# Side-chain edits in an antibody Fv against Chitinophaga GrpE

The target was the GrpE protein from Chitinophaga, possibly a single domain of it.

Target sequence: MDPLLTLHIRIINQVFELDKKTTAKPELLSLQRNIDRIKQHFEEAGYTILNPLGEPYRETRVDYEASITGDMAAEMEIVNVIKPVVYYTEGGQKSILQKGVVIAAAK

Starting Fv, numbered sequentially along each chain: VH: QVQLVQSGAEVKKPGASVKVSCKGSGYTFTSYSLHWVRQAPGQRLEWIGEIDLPPVYAKYNQKFKGRVTLTVDISASTAYMELSSLRSEDTAVYYCARASKSGALAIWGQGTLVTVSS VL: DVVMTQSPLSLPVTPGEPASISCRSSQSVVRISGKNFLNWYLQKPGQSPQLLIYGASNRASGVPDRFSGSGSGTDFTLKISRVEAEDVGVYYCMQNARTPRTFGQGTKVEIK

A model of the two together, with the target as the first chain:
Amino acid sequence: MDPLLTLHIRIINQVFELDKKTTAKPELLSLQRNIDRIKQHFEEAGYTILNPLGEPYRETRVDYEASITGDMAAEMEIVNVIKPVVYYTEGGQKSILQKGVVIAAAK
Amino acid sequence: QVQLVQSGAEVKKPGASVKVSCKGSGYTFTSYSLHWVRQAPGQRLEWIGEIDLPPVYAKYNQKFKGRVTLTVDISASTAYMELSSLRSEDTAVYYCARASKSGALAIWGQGTLVTVSS
Amino acid sequence: DVVMTQSPLSLPVTPGEPASISCRSSQSVVRISGKNFLNWYLQKPGQSPQLLIYGASNRASGVPDRFSGSGSGTDFTLKISRVEAEDVGVYYCMQNARTPRTFGQGTKVEIK
């Protein structure tokens, strides 16, 4: 992998952690605007940062790896996201730069 | 024969919404992204957004933020562009286009004229 | 946004003679791969745009070899070695390096 892409993934993961931490504490919510601007800069540069939190869990997805907590059920959802899904696109070529790391549970 | 066939012309009043369809045929619909581009009379081409497959993910020109929604019906091989809160300056021909693997817009629909007038 | 500037905006030509169209971008269209994400389109009267050149210099399928593209970074040129009557229309450059994708103003080529 290109060293620049590796560096960008590391930065994106830190921005993702900041987003989680600031969302969890009301006194830090004012920082969300800055975090959103940083994410927008990455999107303009060809990155797509997906947080699948709250989405239905689907075994057929290849862009994340899931651990199941609790009993299996007919309807499962993603209840925690450890690492986001990150795509990189140049022109029309889209690649998975980072698989998401998620936890799924019964709805 | 790869084709993109768009829905017919529309006449709308200001404040209304329009939904333009784009049906793909002759190729695997989920293998290529679709883009939407418009052209007002006498003006340059203007990129509205794109929708990727898979996973389904849309990116938008910020100029249209909050007014445009791109969707797909994979089972029907059809993409849709919905533009809300129409203004007279939204009068244009709206195109869908399929990007090649290089990202160039290689296949274009025939265009859909949307006229917004009071 | 990346601003694309074409010149000339109007280009009357005599059939059989060469034509040249310039496109300049406000930011480099080169990305991590080193490729130039610059495309050229022709819109003939009453028709949808058609792709001529992608990646600054690659002819699209079915495009005659009298069309050629060159340049890198921020400065690009489309050349038509011998203009034919069917080449009339408006030529657009487009960058595909950054979101939003942006087009030049267009160059109207017509027979004089």

All structures and binding effects described here were predicted by computation, and none was measured in a laboratory.

## The light-chain loops CDR-L3 and CDR-L1

The first mutant carried light-chain R98Y, and its predicted binding was stronger than that of the starting design. Arg98 in CDR-L3 had only grazed target Glu44, whereas the tyrosine rested against target Ala45. An arginine near a glutamate looks attractive, but these two had formed no steady salt bridge, and an aromatic ring probably made better use of the small nonpolar surface next door. This mutant became the best design so far.

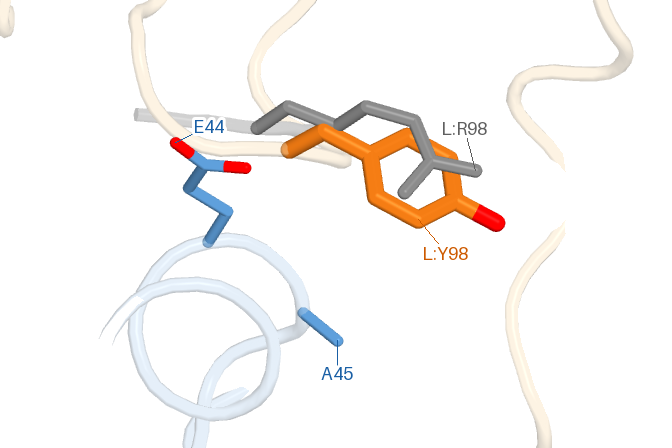
Light-chain R98Y beside target Glu44 and Ala45, with the old side chain in gray, the new one in orange and target residues in blue. The close-ups each come from a single predicted structure, whose polar contacts are dashed; the description keeps to bonds found in a majority of the models.

Adding light-chain F37Y left predicted binding about the same. Phe37 in CDR-L1 lay against target Glu90 and Gly91, and tyrosine kept both contacts while adding a hydrogen bond to Glu90. A backbone hydrogen bond also appeared between heavy-chain Ser102 and target Gly92. The new bonds may only have repaid the cost of taking polar groups out of water, and the edit was not kept.

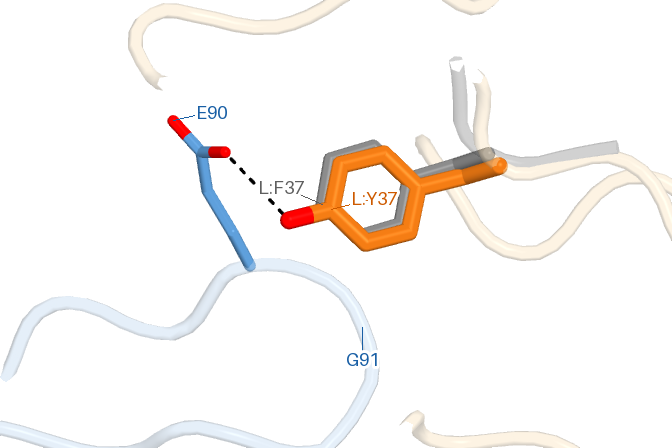
Light-chain F37Y with target Glu90 and Gly91.

The calculation strongly disfavored light-chain R31V. Arg31 had hydrogen-bonded to target Tyr88 and the backbone of target Ala45, while leaning against Ala45 and Glu90. With valine, the Fv could not be placed reliably on the target. A short nonpolar side chain presumably could neither span those two parts of the site nor replace the hydrogen bonds, so arginine stayed.

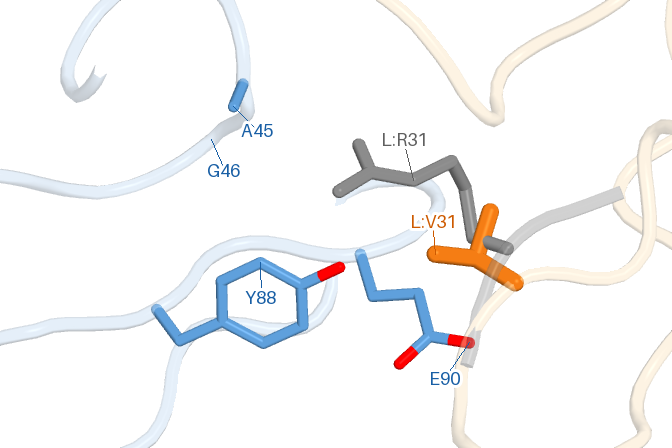
Light-chain R31V among target Ala45, Gly46, Tyr88 and Glu90.

With light-chain T99P, predicted binding was far weaker. Thr99 had contacted target Glu44 and shared a backbone-to-backbone hydrogen bond with it, but the mutant gave no dependable model of the complex. Proline lacks an amide hydrogen and restricts the backbone, and either property could have spoiled that pairing. The edit was dropped.

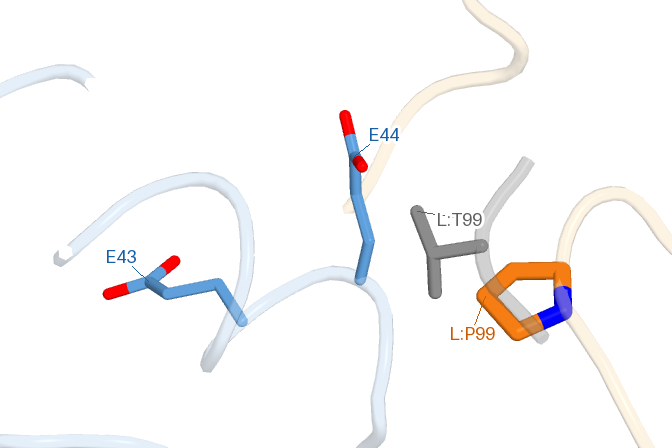
Light-chain T99P near target Glu43 and Glu44.

Light-chain A97V was also heavily disfavored and was discarded. Ala97 had made no consistent contact with the target, yet the valine mutant had no well-defined binding mode. The contacts did not explain this, though the extra bulk might have distorted CDR-L3.

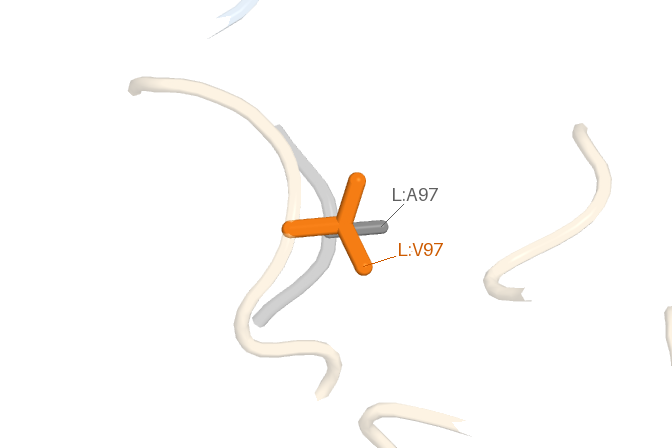
Light-chain A97V, with no target residue close enough to be drawn.

## CDR-H3 and the light-chain contacts with target Glu90 and Glu44

Heavy-chain K101S weakened predicted binding relative to the best design so far, which still carried only light-chain R98Y. Lysine and serine both just brushed target Gly92 and Gln93, so the contacts offered no clear reason. The longer, charged side chain may have supported CDR-H3 or complemented the acidic site from a distance. Lysine was retained.

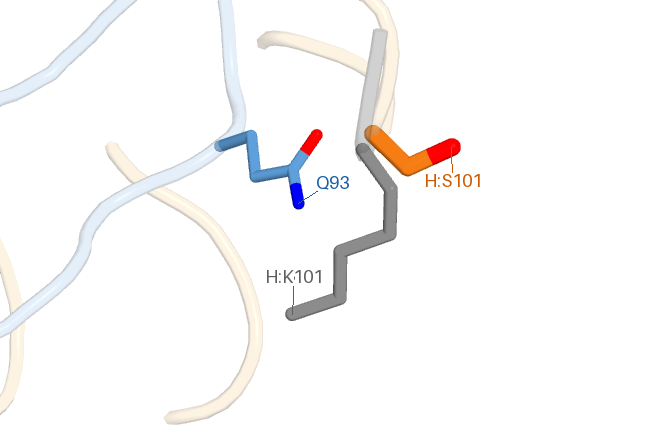
Heavy-chain K101S beside target Gln93.

Predicted binding became much weaker with heavy-chain G103K. Gly103 had sat at the very edge of contact with target Gly91 and Gly92, and the lysine mutant could not be positioned with confidence. A long side chain probably fitted poorly where the two loops approached each other, or changed a backbone shape that depended on glycine. The edit was rejected.

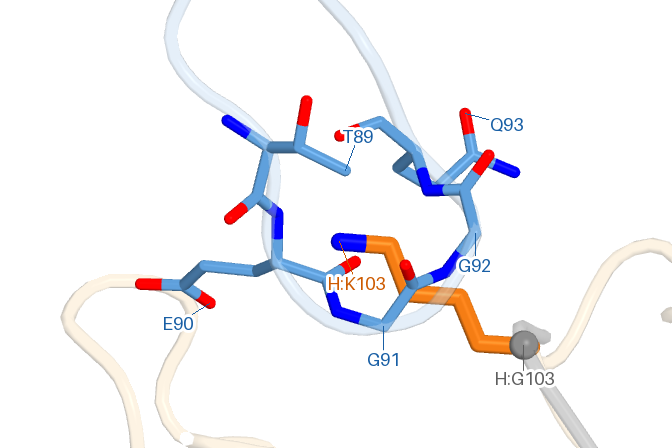
Heavy-chain G103K laid onto the earlier design's pose, with target Thr89, Glu90, Gly91, Gly92 and Gln93.

The next mutant, light-chain S33D, was strongly disfavored. Ser33 had hydrogen-bonded to target Glu90 through both its backbone and its hydroxyl, and with aspartate no convincing complex emerged. The likely problem was that a hydrogen-bond donor had been replaced by a negative charge facing another carboxylate. Serine stayed.

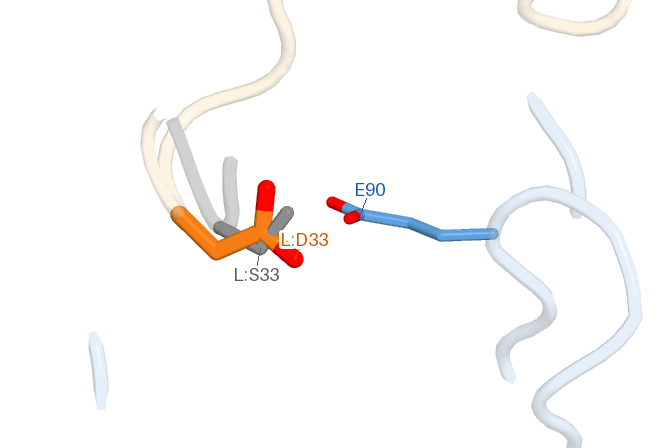
Light-chain S33D laid onto the earlier design's pose, next to target Glu90.

Light-chain T99K made no appreciable difference to predicted binding. Like threonine, lysine touched target Glu44 and kept the backbone hydrogen bond to it, while heavy-chain Lys101 gained a backbone bond to target Gly92. No salt bridge to target Glu44 appeared, which suggested that the added charge had little to offer here. The edit was not carried forward.

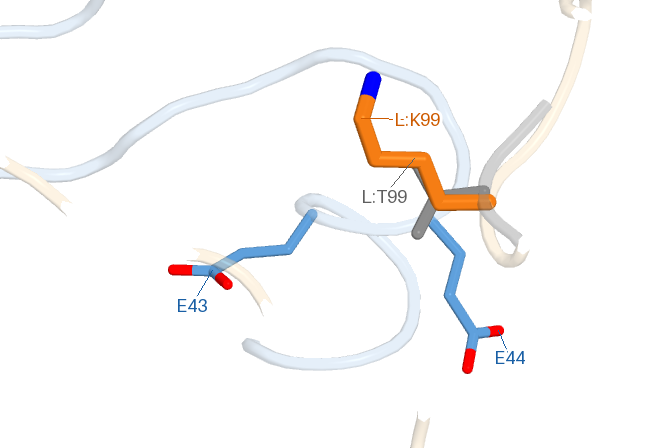
Light-chain T99K with target Glu43 and Glu44.

For heavy-chain K101G, predicted binding was far weaker, and the edit was set aside. Lys101 had made only glancing contact with target Gly92 and Gln93, yet removing its side chain left the placement of the Fv uncertain. Direct contacts again explained little. Since glycine fared worse than serine had, added flexibility in CDR-H3 may have compounded the loss of the lysine.

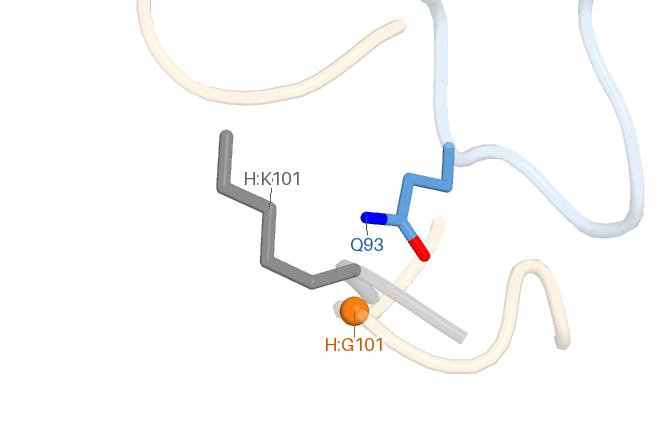
Heavy-chain K101G beside target Gln93.

Light-chain Y98D was disfavored by a wide margin. It removed the ring that had rested on target Ala45, and no reliable binding mode remained. Aspartate offered little nonpolar surface and was probably repelled by nearby target Glu44, which would explain why arginine had been tolerated here and aspartate was not. Tyrosine was kept.

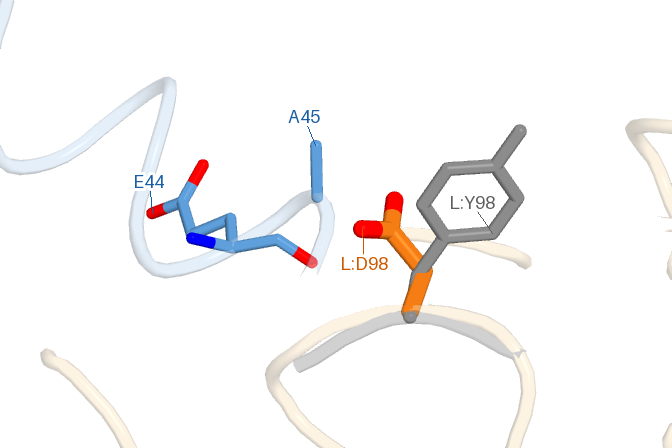
Light-chain Y98D laid onto the earlier design's pose, with target Glu44 and Ala45.

## CDR-H2 and CDR-L1 along target Glu90 to Lys94

Heavy-chain P54K made predicted binding much stronger. Pro54 in CDR-H2 had scarcely reached target Lys94, whereas the new residue hydrogen-bonded to it through the backbone. Replacing the first of two consecutive prolines may have let the loop settle into a better position. Because the bond came from the main chain, it did not show that a positive charge was needed. The edit joined light-chain R98Y in the best design so far.

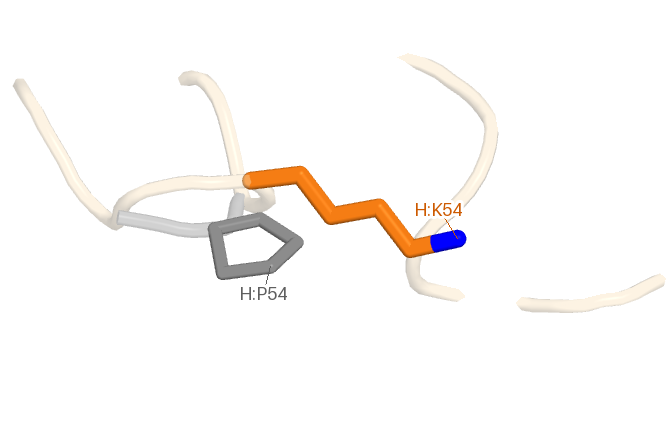
Heavy-chain P54K, with no target residue close enough to be drawn.

On this new background, light-chain F37Y left predicted binding essentially unchanged. Tyrosine again preserved the contacts with target Glu90 and Gly91 and added a hydrogen bond to Glu90, but light-chain Arg31 lost its close packing against target Ala45. The gain and loss may have offset each other, or both may have been minor. Phenylalanine stayed.

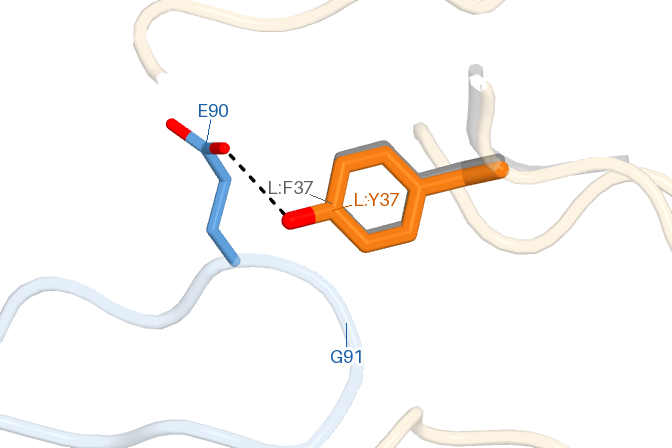
Light-chain F37Y next to target Glu90 and Gly91.

## Around target Glu44 and the Gly91–Gly92 loop

The calculation favored light-chain T99I. Isoleucine made the same contacts as threonine, lying against target Glu44 and pairing with its backbone, so no new interaction accounted for the gain. Both residues are beta-branched, and isoleucine may have preserved the local shape while covering more of the glutamate's nonpolar stem. That reading also fitted the neutral result for flexible lysine and the large loss with proline. The best design so far now included this edit.

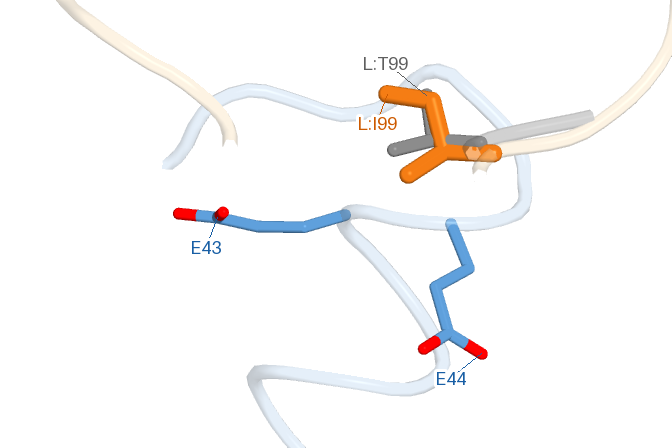
Light-chain T99I near target Glu43 and Glu44.

Heavy-chain G103K, tried on that updated design, again gave far weaker predicted binding. This time the complex could be modelled: where glycine had skimmed target Gly91 and Gly92, lysine pressed against target Glu90, Gly91, Gly92 and Gln93. The wider contact probably came with crowding or loop strain, and glycine was retained.

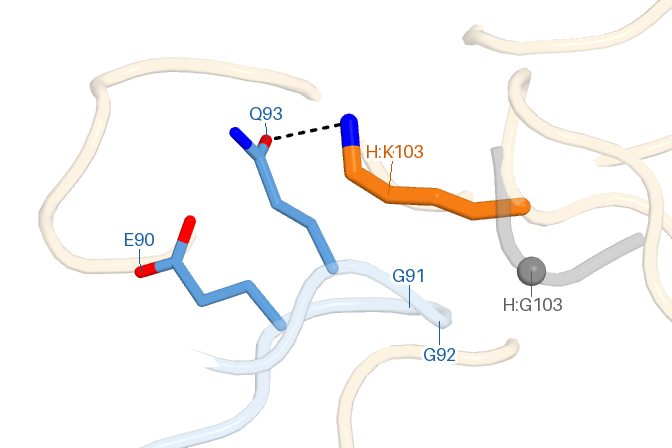
Heavy-chain G103K with target Glu90, Gly91, Gly92 and Gln93.

Light-chain F37Y was once more neither favored nor disfavored, and it was left out. Both rings lay against target Glu90 and Gly91, with only tyrosine hydrogen-bonding to Glu90. The same result on three backgrounds suggested that the hydroxyl added little to what the ring already provided.

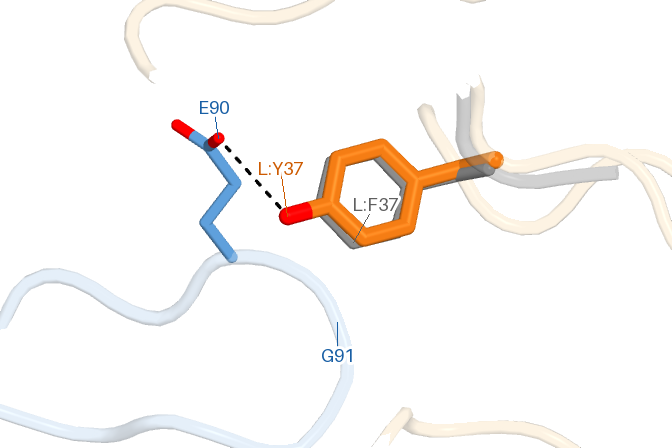
Light-chain F37Y beside target Glu90 and Gly91.

## The whole interface

The best design overall combined heavy-chain P54K with light-chain R98Y+T99I. Its predicted binding was far stronger than that of the starting design, and its interface was modelled with confidence.

Final sequence: VH: QVQLVQSGAEVKKPGASVKVSCKGSGYTFTSYSLHWVRQAPGQRLEWIGEIDLKPVYAKYNQKFKGRVTLTVDISASTAYMELSSLRSEDTAVYYCARASKSGALAIWGQGTLVTVSS VL: DVVMTQSPLSLPVTPGEPASISCRSSQSVVRISGKNFLNWYLQKPGQSPQLLIYGASNRASGVPDRFSGSGSGTDFTLKISRVEAEDVGVYYCMQNAYIPRTFGQGTKVEIK

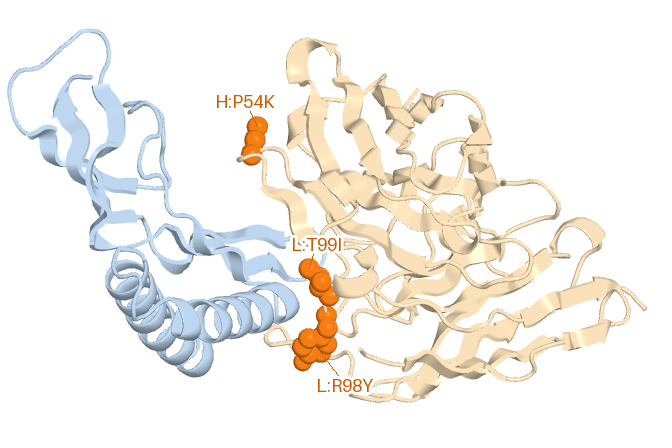
The whole final complex, with the target in pale blue, the binder in pale orange and the side chains that differ from the start as orange spheres.

The predictions favored a CDR-L1 that surrounded target Glu90 with hydrogen-bond donors and close packing. In the light chain, that meant a long, polar Arg31 reaching target Ala45 and Tyr88, a small hydroxyl at Ser33, and either phenylalanine or tyrosine at position 37. Light-chain Ile32 also bonded to target Glu90 through its backbone and covered target Asp2, Leu4 and Leu5, though it was never varied. At target Glu44 and Ala45, the preferred light-chain residues were a small Ala97, an aromatic Tyr98 and a branched, nonpolar Ile99 with its backbone free to hydrogen-bond.

In the heavy chain, the calculation preferred lysine to proline at position 54, where the backbone met target Lys94, and it favored keeping Lys101 and Gly103 despite their faint contacts. The other heavy-chain contacts went untested: Asp52 formed a salt bridge with target Lys94, Pro55 lay against target Tyr87, Tyr57 and Lys59 engaged target Glu43 and the strand around Thr48, and Gln62 touched target Gln40.

The predictions argued against aspartate at light-chain positions 33 and 98, valine at light-chain 31 and 97, proline at light-chain 99, a shortened side chain at heavy-chain 101 and a bulky one at heavy-chain 103. An extra hydrogen bond or a broader contact was not enough on its own to make predicted binding stronger.